Nanobody substitutions against a Myxococcia DjlA domain protein

The target is a co-chaperone DjlA N-terminal domain-containing protein from Myxococcia.

Target sequence, possibly a single domain: MSFLNKLGKMFAADTELTPRVALGLACLSMIAADGIIEEEEIGVLASVHVLDGDTLNQAIRRFRQFGGVAGDCVAPVAEALNIEQQQTCLAILFDIAMADGRLAGDEKRLLEQYIDHFSVETAALETIGEVIALKNRPVFPR

Starting nanobody, numbered sequentially rather than by an antibody scheme: DVQLQESGGGLVQAGGSLRLSCAASGSLSDLIVNGWWRQAPGKEREFVARILNSGSTKLADSVKGRFTISIDSAENTLALQMNRLKPEDTAVYYCFAFLLPMYWGQGTQVTVSS

Predicted structure:
């Protein structure tokens, strides 16, 4: 890496994340938590309306700037989102993580980091759990 | 489906201590958040404390410096050490565990007399 490229990268890292790009970054961190991208997780991401193509492209760029390290995304995302945005973000992250009906160890640890850094109250976790459980009820026979 | 059962409640004089325990039918380390809520008569539920598997804790401002939350992985129990108890701490204490959905115990009464 040339000195000029390193200097430009350093200045680019000082640019604030917008809330939409921060949400995209959080979603990418969850999908890539164990280095394995699962089809069900991509399916949930495709339903997140605020993540248009431009926003996702910016989030991918930022994820690469963090070296593709999921845990390094947590603090910047928490700083970029207000409490209401953190609640919505966390609900989406849990929905991604639960897409195949299981919560993997790396995904669990990443969710713990988001919970630790966010200001989301435990009552909101209860609501998130109830809504996701309701959405995923196996009441539609084949 | 996780079953939770509290124990260790009772009557204690102001300034005293109690240690609550919560036993789980499944491994507490498989859950994301474990903690305690309380509810006094005629009041809404109040968050008390929670602990993550990393050991990271958060306590309500009203109990900081007096209460300590911990997990004993060998015994698979969640504990709440309550020191310097005040009459305002009188409530039913519930343990909870979260992994989608949230699981609750049946509660244990703590009464602090002046």

Every structure and effect described here comes from a prediction, and binding has not been measured.

1. L99S, in CDR3, gives a predicted gain and becomes the incumbent. The binder's Leu99 only grazes target Leu103 and Lys108, and serine keeps a faint contact with Leu103. Nearby, binder Met102 comes off target Thr122. The leucine seems to contribute little, but these contacts do not explain why serine does better.

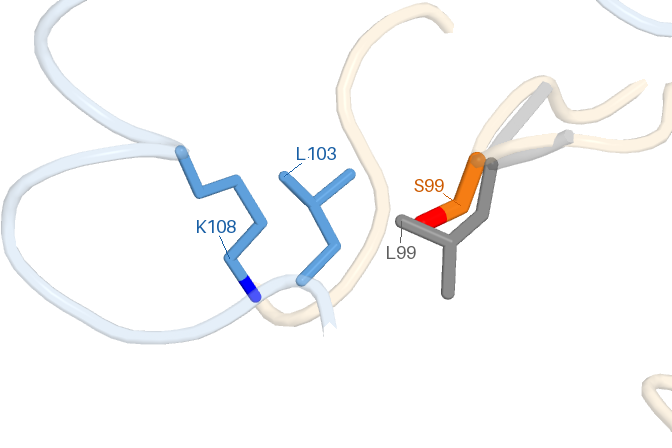
L99S beside target Leu103 and Lys108, with the old side chain in gray, the new one in orange and target residues in blue. Only one of the repeated predictions is pictured each time, with dashes for its possible hydrogen bonds; some don't hold up in repeat predictions, and the text doesn't count them.

2. S56D, in CDR2, brings a large predicted loss. The binder's Ser56 hydrogen-bonds to target Asp116, whereas the aspartate candidate cannot be placed on the target with confidence. A likely cause is that a small hydrogen-bond donor gives way to a carboxylate, which would repel Asp116.

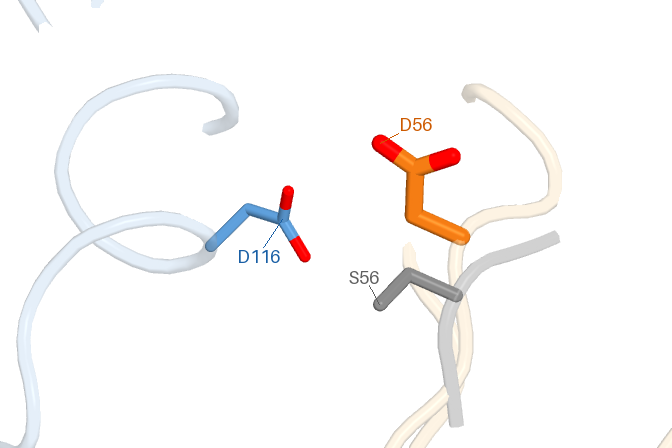
S56D shown with target Asp116.

3. With M102H, in CDR3, the predicted loss is large. Binder Met102 rests against target Glu126 in the incumbent, and with histidine no reliable complex emerges. A flexible methionine may follow this helix surface in a way that a rigid, more polar ring cannot.

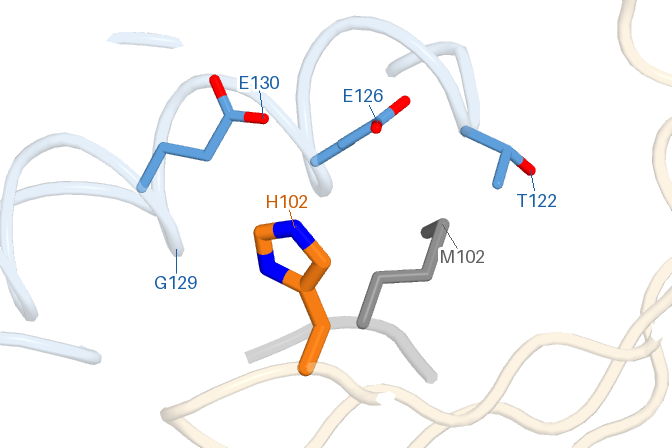
M102H with target Thr122, Glu126, Gly129 and Glu130.

4. L31F, in CDR1, yields a predicted gain and is carried forward with L99S. Binder Leu31 sits at the fringe of the interface, brushing target Lys108 and Glu112, and phenylalanine only brushes Glu112. No new contact accounts for the gain, though an effect on the loop's own shape is possible.

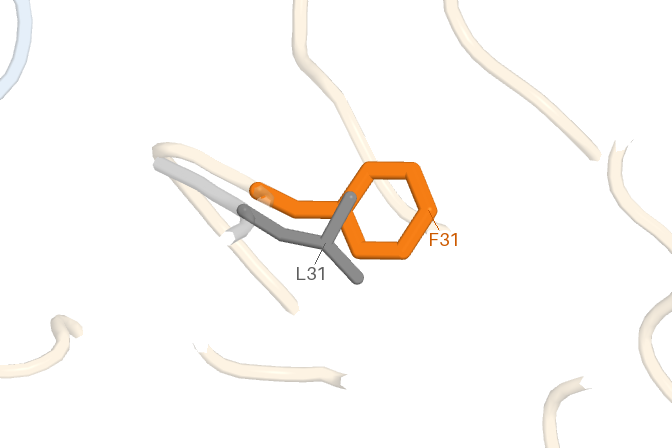
Close-up of L31F, with no target residue near enough to be drawn.

5. L100I, in CDR3, produces a predicted gain, so the incumbent now carries L31F+L99S+L100I. The leucine lies against target Phe94, Met98, Gly129 and Ile132, and isoleucine keeps all of these while adding Ala133. Branching closer to the backbone probably fits this nonpolar patch more snugly. Meanwhile, the backbone hydrogen bond to target Lys108 passes from binder Asp30 to Ser29.

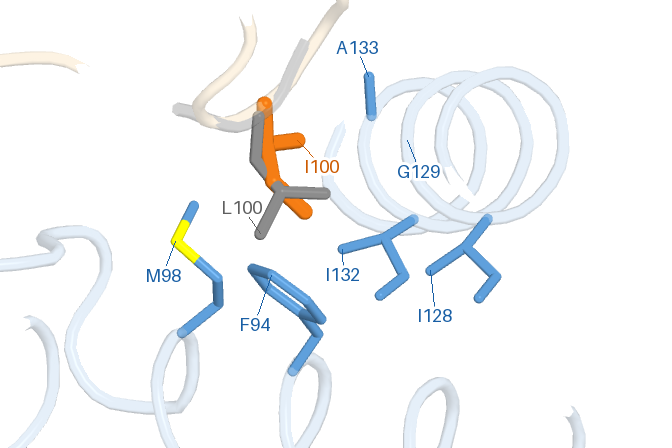
L100I among target Phe94, Met98, Ile128, Gly129, Ile132 and Ala133.

6. F98K, in CDR3, results in a large predicted loss. The ring of binder Phe98 covers target Phe94, Leu125 and Gly129, while the lysine candidate has no trustworthy bound arrangement. Presumably it suffers both from losing the ring and from bringing a charge to a greasy surface.

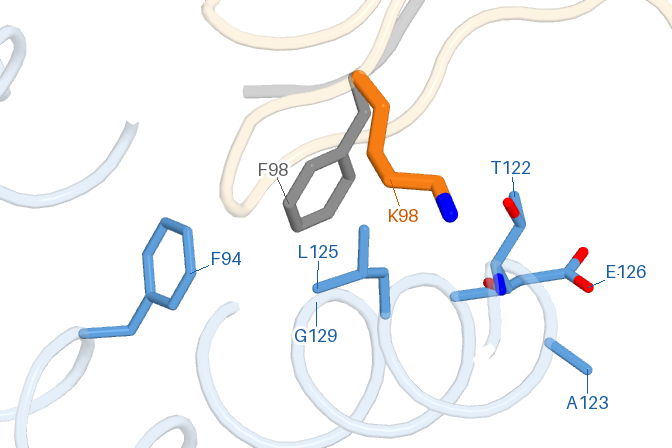
F98K laid onto the earlier design's pose, with target residues including Phe94, Leu125, Glu126 and Gly129.

7. For I100R, in CDR3, the outcome is a large predicted loss. Binder Ile100 nestles among target Phe94, Met98, Gly129, Ile132 and Ala133, and arginine leaves the binder's placement uncertain. Its long, charged side chain is probably a poor match for a patch with no acidic side chain to pair with.

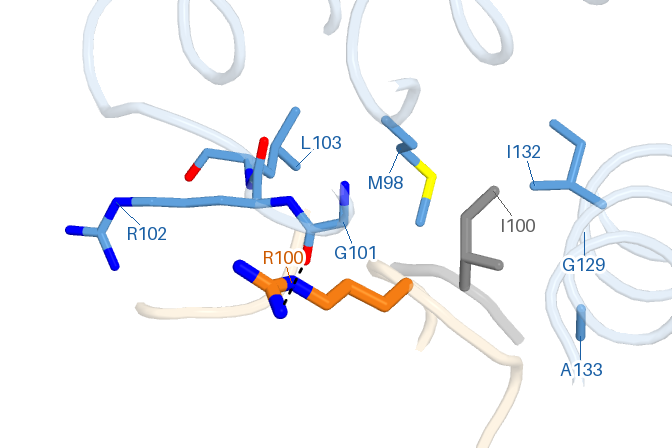
I100R with target residues including Met98, Leu103, Gly129, Ile132 and Ala133.

8. I100Q, at the same position, also ends in a large predicted loss. Glutamine still touches target Met98 and Gly129 and hydrogen-bonds to the Gly129 backbone, but it gives up Phe94, Ile132 and Ala133. Elsewhere, binder Asp30 regains its backbone bond to target Lys108, and the contacts of binder Leu52 and Asn53 with target Glu112 rearrange. The new polar bonds apparently cannot pay for the missing hydrophobic packing.

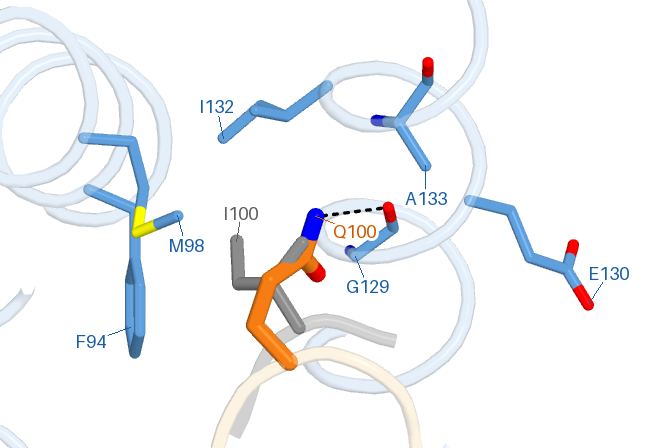
I100Q with target Phe94, Met98, Gly129, Glu130, Ile132 and Ala133.

9. F96Y, at the base of CDR3, leaves the prediction essentially unchanged, and the incumbent keeps Phe96. Both rings lean on target Thr122. The tyrosine hydroxyl adds a hydrogen bond to that threonine, but binder Phe47 loses contact with it, so the effects may cancel.

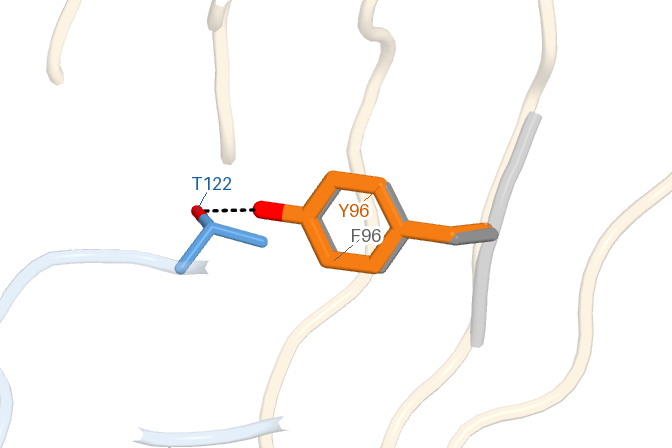
F96Y next to target Thr122.

10. R50K, in CDR2, comes out as a predicted loss. Binder Arg50 forms a salt bridge with target Asp116, whereas lysine makes none and only skims Ile115, Val120 and Thr122. Positive charge alone seems insufficient here. The bridge probably depends on the reach and broad hydrogen-bonding head of arginine.

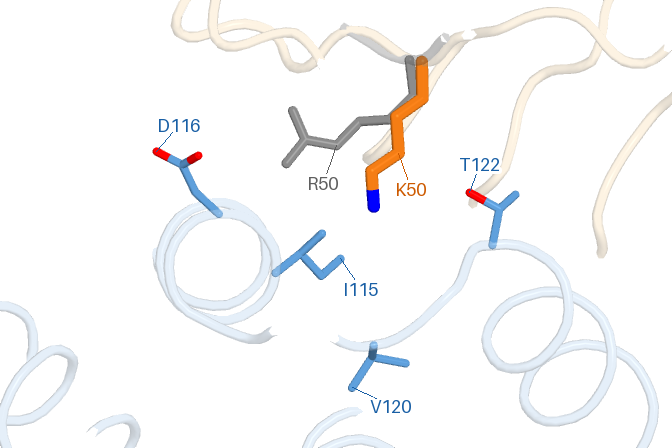
R50K with target Ile115, Asp116, Val120 and Thr122.

11. F98L, in CDR3, carries a large predicted loss. The incumbent's ring sits on target Phe94, Leu125 and Gly129, and with leucine the binder finds no convincing placement. Since both leucine and lysine fare badly, the site appears to need the size and flat face of phenylalanine as well as its hydrophobicity.

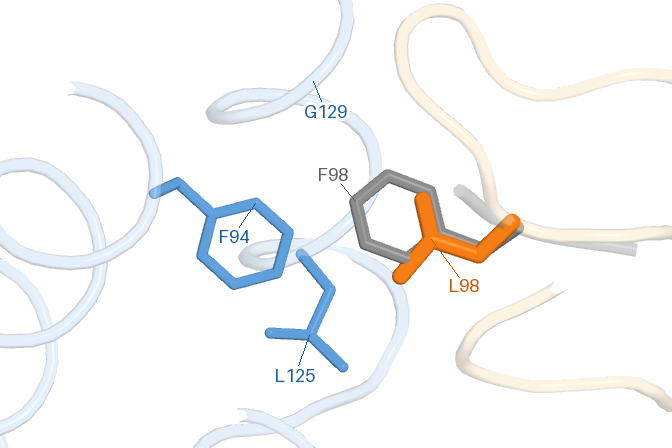
F98L with target Phe94, Leu125 and Gly129.

12. V33F, in CDR1, leads to a predicted loss. Valine contacts target Ile115, and phenylalanine extends to Thr122 and Leu125 as well, while binder Met102 picks up target Gly129 and Glu130. However, binder Ile32 leaves target Glu112, and binder Trp104 loses its hydrogen bond to target Glu126. The larger ring may nudge the nanobody out of its preferred seat, which would explain why extra contact does not help.

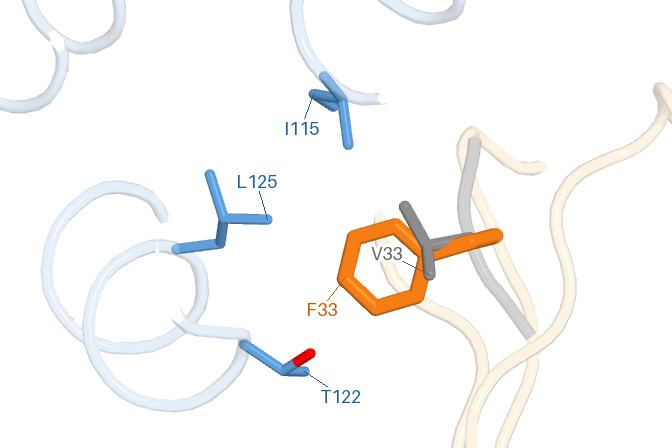
V33F with target Ile115, Thr122 and Leu125.

13. The CDR2 substitution R50I shows a predicted loss. The salt bridge to target Asp116 disappears, and isoleucine scarcely reaches target Thr122. Binder Lys58 now touches Asp116 and hydrogen-bonds to the target backbone at Ile115 and Asp116, apparently without making up the difference. As with R50K, the missing bridge is the likely cost.

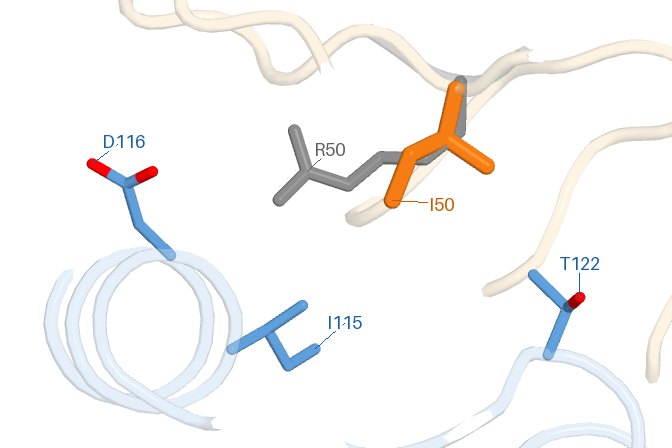
R50I with target Ile115, Asp116 and Thr122.

14. I100G, in CDR3, gives a large predicted loss. Isoleucine fits against target Phe94, Met98, Gly129, Ile132 and Ala133, while glycine, with no side chain, keeps only faint contact with the first three. Glycine may also loosen the loop, but the similar outcomes for arginine and glutamine point to lost hydrophobic packing as the shared cause.

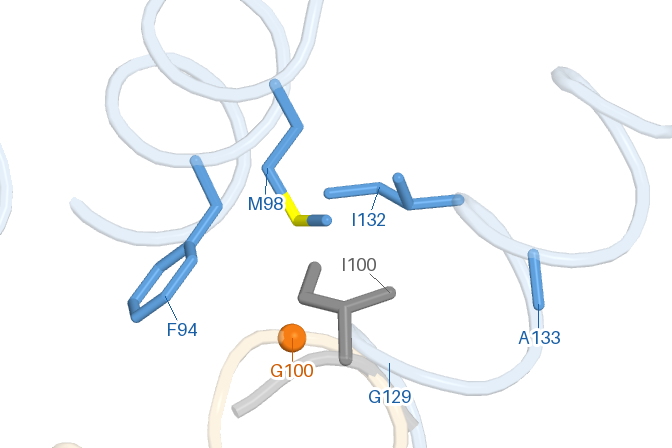
I100G with target Phe94, Met98, Gly129, Ile132 and Ala133.

15. With L52E, in CDR2, a loss is predicted. Binder Leu52 lies against target Asp116, so glutamate puts one negative charge close to another, and repulsion is the natural reading. Binder Arg50 gains hydrogen bonds to target Thr122 and the Val120 backbone. On the other hand, binder Phe98 slips off target Gly129, and binder Trp104 loses its hydrogen bond to target Glu126.

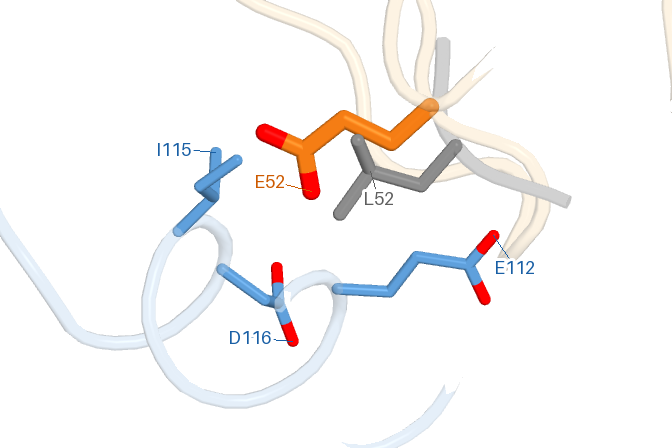
L52E with target Glu112, Ile115 and Asp116.

16. S56N, in CDR2, registers a predicted loss. Asparagine keeps the hydrogen bond that serine makes to target Asp116 and also presses against that residue, so the contacts offer no clear explanation. Taken with the larger loss for S56D, the result suggests that extra bulk is unwelcome here and that negative charge makes matters worse.

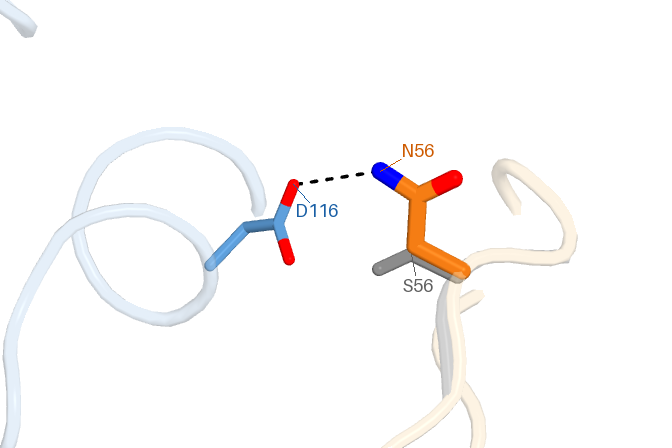
S56N beside target Asp116.

17. P101F, in CDR3, incurs a large predicted loss. Proline makes only glancing contact with target Gly129 and Ala133. Phenylalanine settles on Ala133, but binder Ile100 loses its own contact there. Farther off, binder Asp30 gains a backbone bond to target Lys108, and binder Leu52 and Asn53 change how they meet target Glu112. Proline's restricted backbone may be what holds CDR3 in shape, so it could matter despite touching so little.

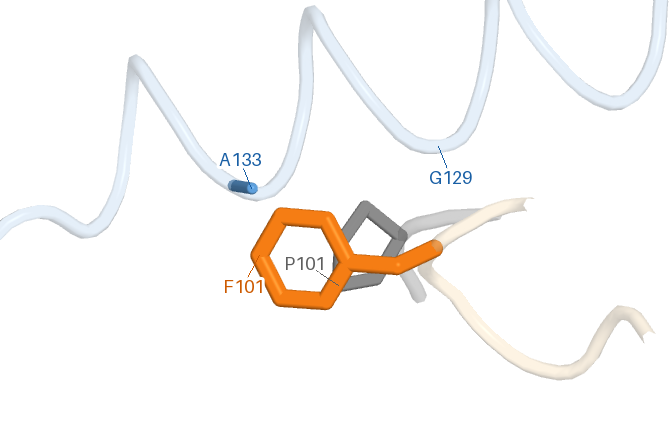
P101F with target Gly129 and Ala133.

18. S99F, in CDR3, makes no appreciable difference to the prediction, and Ser99 stays. Serine is in marginal contact with target Phe94 and Leu103, while phenylalanine sits properly against Leu103 to no evident benefit. Because a large ring is tolerated, the earlier gain from L99S is unlikely to be simple relief of crowding.

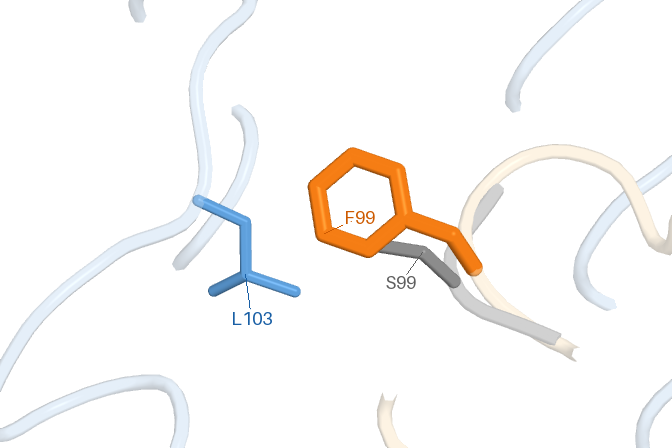
S99F next to target Leu103.

The best design overall is L31F+L99S+L100I, which shows a large predicted gain over the start and has a confidently modelled interface.

Final sequence: DVQLQESGGGLVQAGGSLRLSCAASGSLSDFIVNGWWRQAPGKEREFVARILNSGSTKLADSVKGRFTISIDSAENTLALQMNRLKPEDTAVYYCFAFSIPMYWGQGTQVTVSS

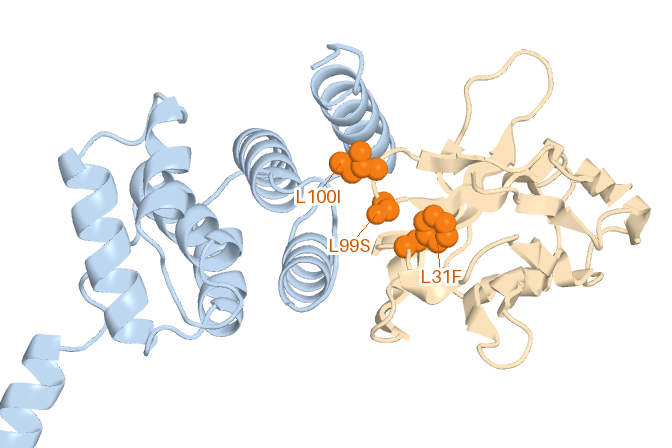
The whole final complex, with the target in pale blue, the binder in pale orange and the side chains of L31F+L99S+L100I as orange spheres.

The predictions favor a binder that covers the target's nonpolar helical surface with well-fitted CDR3 side chains. That means an aromatic Phe98 on target Phe94, Leu125 and Gly129, and a branched, hydrophobic Ile100 reaching from target Phe94 and Met98 to Ile132 and Ala133. Next to these, the binder does best keeping Pro101 and a flexible Met102, along with a compact Val33 on target Ile115. At the edge, binder Phe31 and Ser99 are favored over leucine for reasons the contacts leave open, and position 99 also accepts phenylalanine.

Around that core, the favored design gives the target's acidic residues partners. Target Asp116 takes a salt bridge from binder Arg50 and a hydrogen bond from the small Ser56. Target Glu126 pairs with framework Arg45 and Trp104, and target Glu112 with binder Asn53, although these binder positions are not varied here. The predictions argue against negative charge at binder positions 52 and 56, even a conservative replacement of Arg50, a bulky ring at 33 or 101, and any trade of the packing at 98 or 100 for a smaller, polar or charged side chain.